# Tuning a helical minibinder against a DUF721 protein

The target was a DUF721 domain-containing protein from a Gammaproteobacteria bacterium. Its site centred on the helical stretch from Pro57 to Lys69, where nonpolar Ile62 and Phe65 lay among charged residues. Beside it were the Ala33–Glu35 loop and, on a strand, Asp84.

Target sequence: MVMKKISSFIPKHVVNKKDIISNIQIILKHISAHEIKDGFQVISLKDGVLLIACKNPETATILRFEKRKYINEINLKSKECIDDIKIVVS

The 88-residue binder faced this site with its second and third helices and the loop between them.

Starting design: MDSEIEQAEAYFEELRRAVDALKDSRARRLFAYRIRLHEDNVRELAALLASGSASAEIRATLRRFLRETQPTLDQMLKRILEVRRRES

All structures and binding outcomes here came from computation, not measurement. Each mutant was made from, and compared with, the best design so far.

## p.Leu45Val, p.Leu48Tyr and p.Ile58His

This mutant was predicted to bind far worse. Binder Leu45 had touched target Phe65, while binder Leu48 and Ile58 had covered the surface around target Glu58. Reshaping three nonpolar contacts may have spoiled the fit, but no reliable pose emerged to show how.

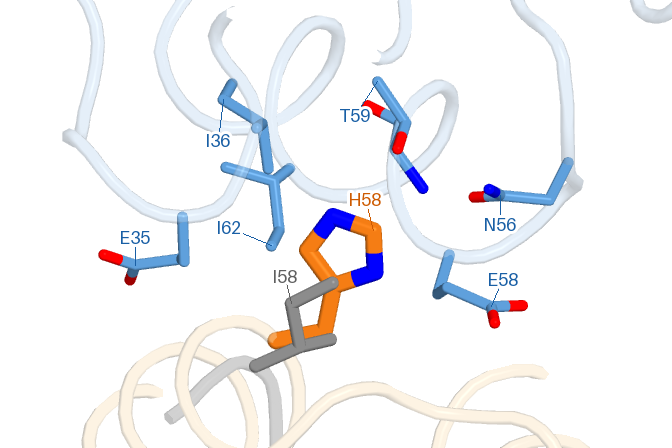
p.Ile58His near target Glu35, Ile36 and Ile62, overlaid on the earlier pose, with old side chain gray, new orange and target residues blue. Dashes in these pictures mark polar contacts in a single prediction; the text counts only contacts that most of the models share.

## p.Leu48Asn, p.Ile58Arg and p.Arg64His

A large predicted loss followed, with no trustworthy placement. Binder Arg64 had only grazed target Glu66, so the likelier cause was putting polar groups at binder positions 48 and 58, which had met target Pro57 and Ile62 respectively.

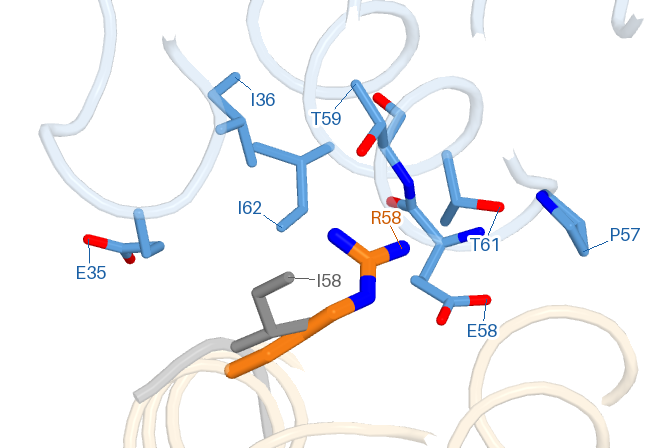
p.Ile58Arg overlaid on the earlier pose, near target Glu35, Glu58 and Ile62.

## p.Ser53Pro and p.Ala54Val

These loop changes were expected to hurt badly, and the pose became uncertain. Binder Ser53 had brushed target Glu58, and binder Ala54 had rested against it. Proline restricts the backbone and valine adds bulk, so either might have distorted the turn.

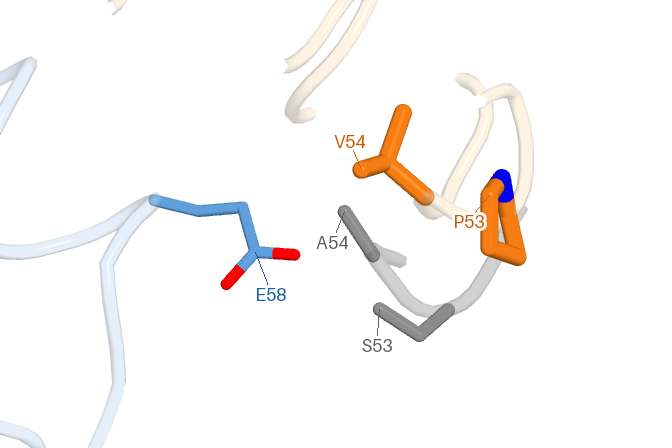
p.Ala54Val and p.Ser53Pro beside target Glu58.

## p.Leu45Glu, p.Leu48Phe and p.Ala54Val

Predicted binding fell steeply. The changes put a charge where the binder had touched target Phe65 and enlarged two side chains near target Glu58. Without a dependable pose, their effects could not be separated.

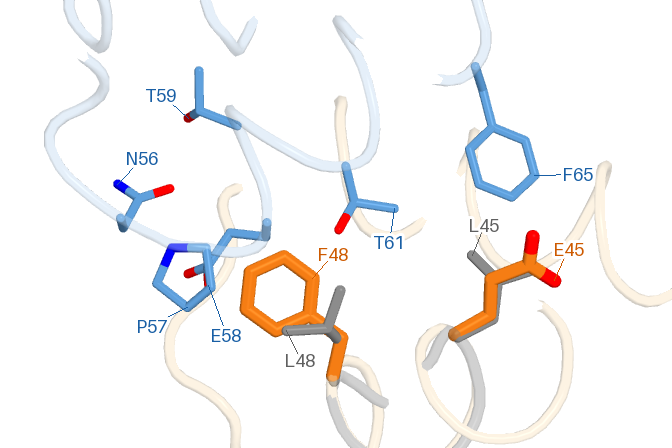
p.Leu48Phe and p.Leu45Glu overlaid on the earlier pose, near target Pro57, Thr61 and Phe65.

## p.Leu48Ile, p.Ala54Pro and p.Phe65Tyr

The combination was predicted to be very harmful, leaving no credible complex. Binder Phe65, on helix 3, had lain against target Ile62, Phe65 and Glu66. Tyrosine added only a hydroxyl, but the accompanying isoleucine and proline could have disturbed the packing near the binder's loop.

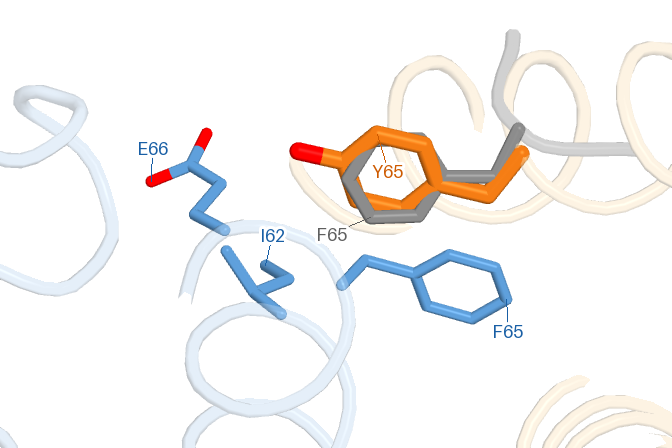
p.Phe65Tyr beside target Ile62, Phe65 and Glu66.

## p.Leu48Val, p.Ile58Met and p.Phe65Met

This mutant, too, was predicted to bind much worse and could not be placed reliably. All three binder positions, previously spanning target Pro57 to Glu66, stayed hydrophobic, suggesting that shape mattered as well as greasiness.

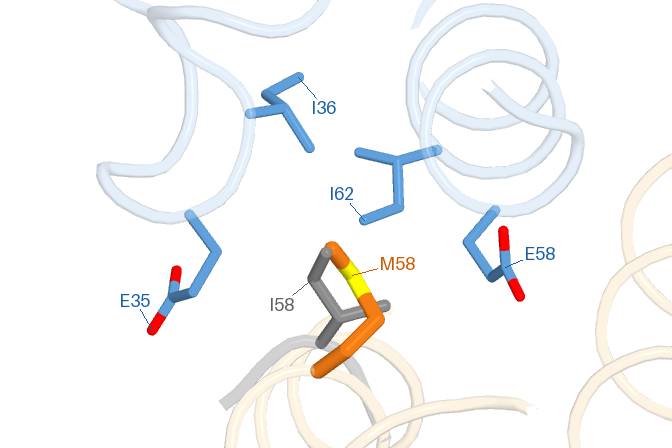
p.Ile58Met among target Glu35, Ile36, Glu58 and Ile62.

## p.Leu48Gln, p.Glu57Lys and p.Thr61Lys

The result was a large predicted loss. Binder Glu57 and Thr61 had both contacted target Glu35, so lysines might have seemed a good match, yet no convincing pose formed. Losing the threonine's hydrogen bond or the binder's Leu48 packing may have outweighed any attraction.

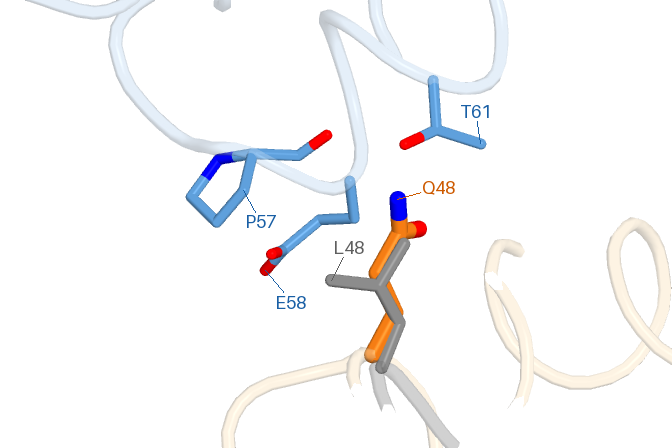
p.Leu48Gln overlaid on the earlier pose, near target Pro57, Glu58 and Thr61.

## p.Asn41Thr, p.Ser53Arg and p.Ala54Leu

Together, these were expected to hurt severely, and the binder's position was unresolved. Binder Asn41, on helix 2, had touched target Phe65. Threonine was similar in size, whereas the two much larger loop residues might have crowded the approach to target Glu58.

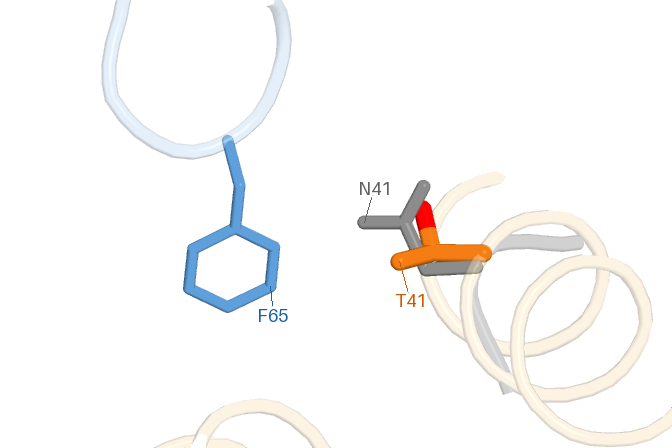
p.Asn41Thr beside target Phe65.

## p.Phe65Lys and p.Thr69Met

This pair was predicted to bind better and was carried forward. Binder Lys65 gave up the old ring's contact with target Ile62 but still lay along target Phe65 and Glu66. It formed a salt bridge with the latter, despite the like charge of target Lys69 nearby. Binder Met69 reached target Phe65, where threonine had made no steady contact.

Lysine's hydrocarbon stem and charged tip plausibly suited this boundary between nonpolar and acidic surface, although neither change was tested alone. Elsewhere, binder Leu62 gained contact with target Thr61, and binder Ala54 lost touch with target Glu58.

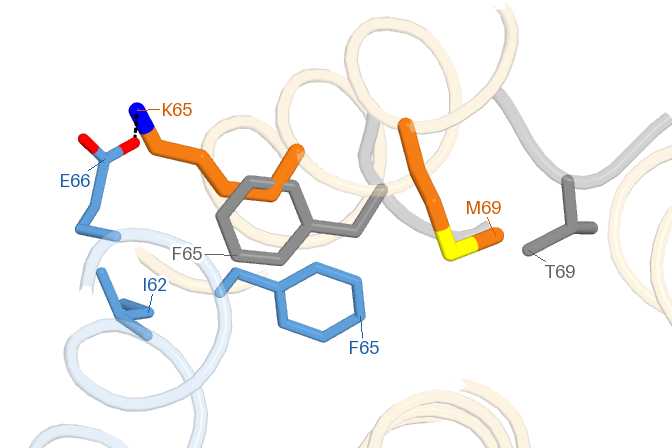
p.Phe65Lys and p.Thr69Met beside target Ile62, Phe65 and Glu66.

## p.Asn41Asp and p.Met69Asn

Against the new best design so far, this was a large predicted loss, with no reliable pose. Both binder positions had touched target Phe65, whose ring was probably a poor partner for an added charge and a short amide.

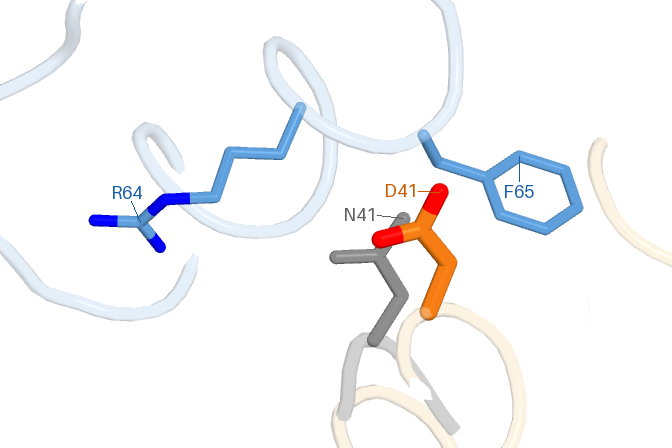
p.Asn41Asp near target Arg64 and Phe65.

## p.Arg34Tyr, p.Thr61Val and p.Thr72Arg

The mutant was predicted to bind far worse, and its placement was uncertain. Of the three binder residues, only Thr61 had made steady target contact. Valine kept its shape but lacked the hydroxyl that had bonded to target Glu35, a possible explanation.

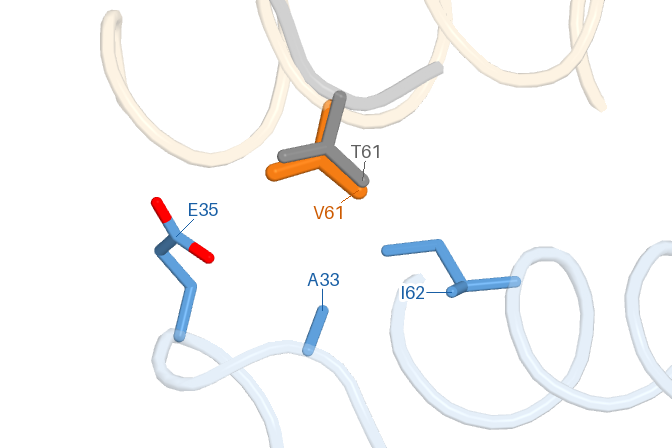
p.Thr61Val beside target Ala33, Glu35 and Ile62.

## p.Leu37Glu, p.His38Asp and p.Asn41Thr

These helix 2 changes brought a predicted gain and were kept. Binder positions 37 and 38 had lacked steady target contacts. Now Glu37 formed a salt bridge with target Lys67, though close to acidic target Asp84, and binder Asp38 paired with target Arg68. Binder Thr41 retained contact with target Phe65 and added target Arg64.

Matching the target's basic patch probably helped, but credit belonged to the trio. The result also suggested that p.Asn41Thr had not been the main problem in its earlier combination.

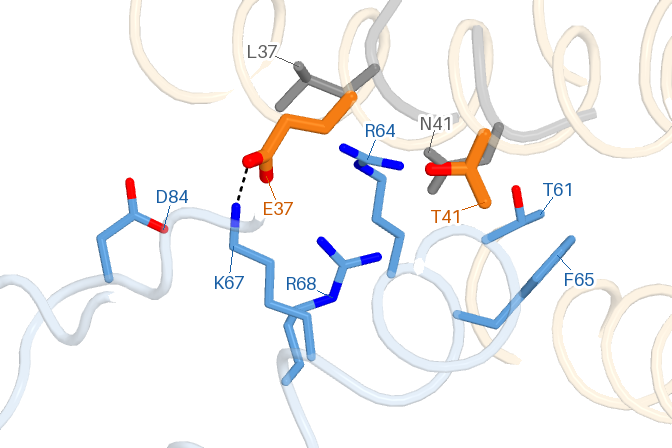
p.Asn41Thr and p.Leu37Glu near target Arg64, Phe65, Lys67, Arg68 and Asp84.

## p.Leu45Gly and p.Thr72Arg

The pair was predicted to be roughly harmless but no better, and was not kept. Binder Gly45 only skimmed target Phe65, where leucine had packed. Binder Arg72 added a hydrogen bond to that residue's backbone, though near positive target Arg68, and binder Leu66 also reached the phenylalanine. Gains and losses may have cancelled.

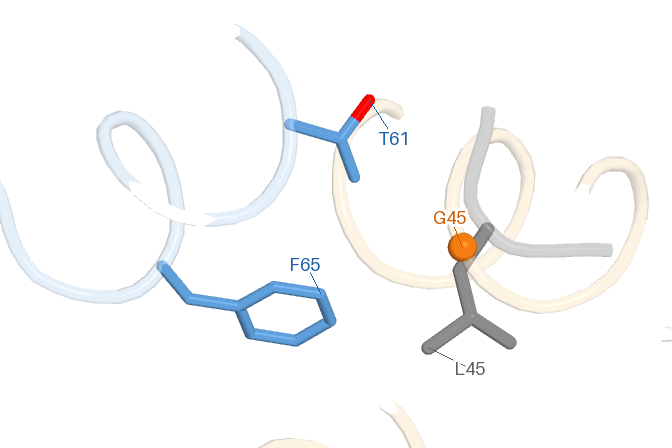
p.Leu45Gly near target Thr61 and Phe65.

## p.Thr61Val, p.Leu62Ile and p.Thr72Arg

Here predicted binding dropped sharply. Binder Val61 touched target Ala33, Glu35 and Ile62 but lost the hydrogen bond to Glu35. The binder's new Ile62 met target Ile62 but, unlike leucine, missed target Thr61, and binder Arg72 scarcely reached the target. The salt bridge to target Lys67 also vanished, hinting at a wider shift.

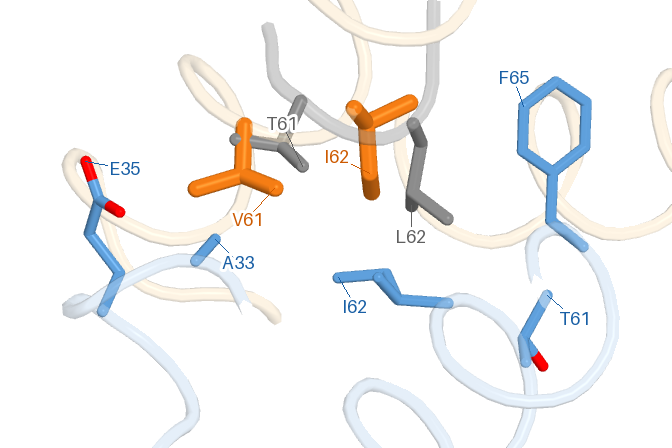
p.Thr61Val and p.Leu62Ile near target Glu35, Thr61 and Ile62.

## p.Tyr33Lys, p.Thr61Val and p.Thr72Arg

This set was predicted to be very harmful. Binder Tyr33 had hydrogen-bonded to target Asp84, whereas lysine found no steady partner. Binder Val61 again lacked the bond to target Glu35. Binder Arg72 bonded to the backbone of target Phe65, as in the harmless pair, so the two lost hydrogen bonds were the likelier culprits.

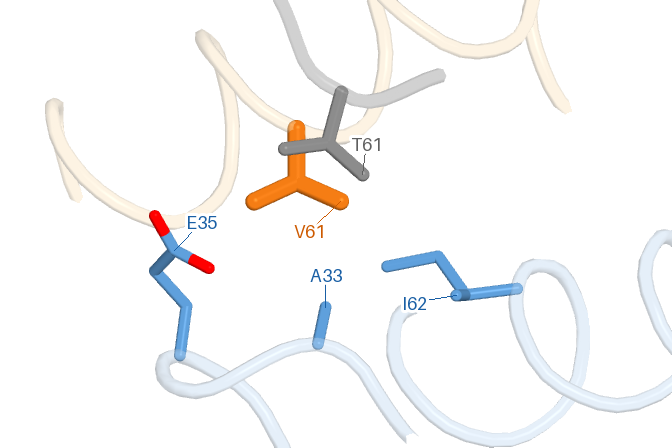
p.Thr61Val beside target Ala33, Glu35 and Ile62.

## p.Arg34Tyr and p.Leu62Ile

A large predicted loss resulted, without a dependable pose. Binder Arg34 had sat near the like charge of target Arg68, so its contacts did not explain the loss. Isoleucine, branching closer to the backbone than binder Leu62, may have fitted target Thr61 and Ile62 poorly.

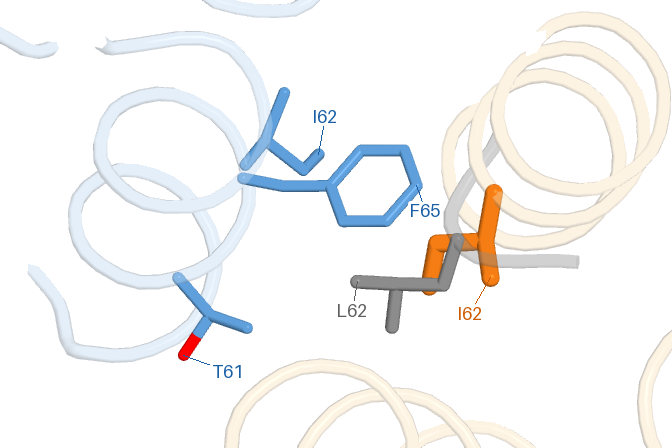
p.Leu62Ile beside target Thr61, Ile62 and Phe65.

## p.Thr41Lys, p.Glu44Trp and p.Leu62Ile

The changes were expected to hurt greatly. Binder Trp44 still leaned on target Arg64 but lost glutamate's salt bridge to it and hydrogen bond to target Thr61. Binder Lys41 kept target Phe65 but lost target Arg64, while binder Ile62 again missed target Thr61. The bridge to target Lys67 also disappeared, so the loss probably had several sources.

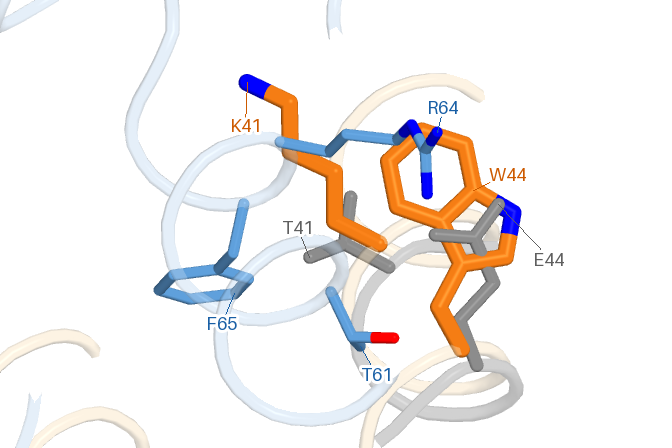
p.Thr41Lys and p.Glu44Trp near target Thr61, Arg64 and Phe65, with the old binder overlaid on the new pose.

## The resulting design

The best design overall carried p.Leu37Glu, p.His38Asp, p.Asn41Thr, p.Phe65Lys and p.Thr69Met. It was predicted to bind far better than the start, with a confidently modelled interface.

Final design: MDSEIEQAEAYFEELRRAVDALKDSRARRLFAYRIREDEDTVRELAALLASGSASAEIRATLRRKLREMQPTLDQMLKRILEVRRRES

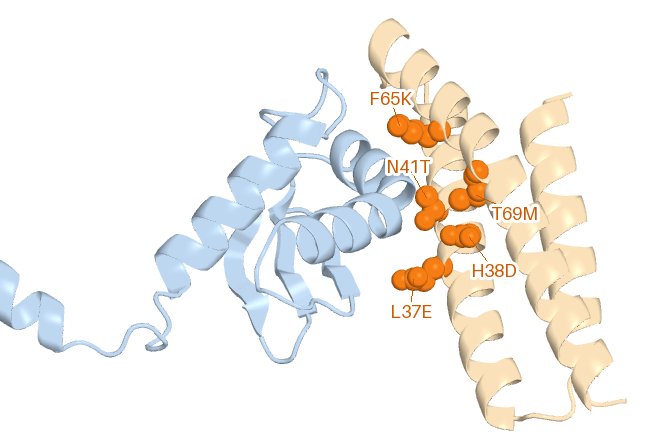
The whole final complex, with target pale blue, binder pale orange and side chains differing from the start as orange spheres.

## What this target wanted

The predictions favored a nonpolar centre: binder Leu48, Ile58 and Leu62 over target Pro57, Thr61 and Ile62, with binder Thr41 and Met69 against target Phe65. Binder Leu45 touched that ring too, but appeared replaceable in one pairing.

Around the centre, they favored complementary charges: binder Glu37, Asp38 and Glu44 for target Lys67, Arg68 and Arg64, respectively, and binder Lys65 for target Glu66. Hydroxyls on binder Tyr33 and Thr61 supplied hydrogen bonds to target Asp84 and Glu35.

They disfavored replacing binder Leu48, Ile58, Thr61 or Leu62, even conservatively, and putting bulk or proline at binder loop positions 53 and 54. Because every mutant combined changes, these cautions applied more firmly to the combinations than to any single residue.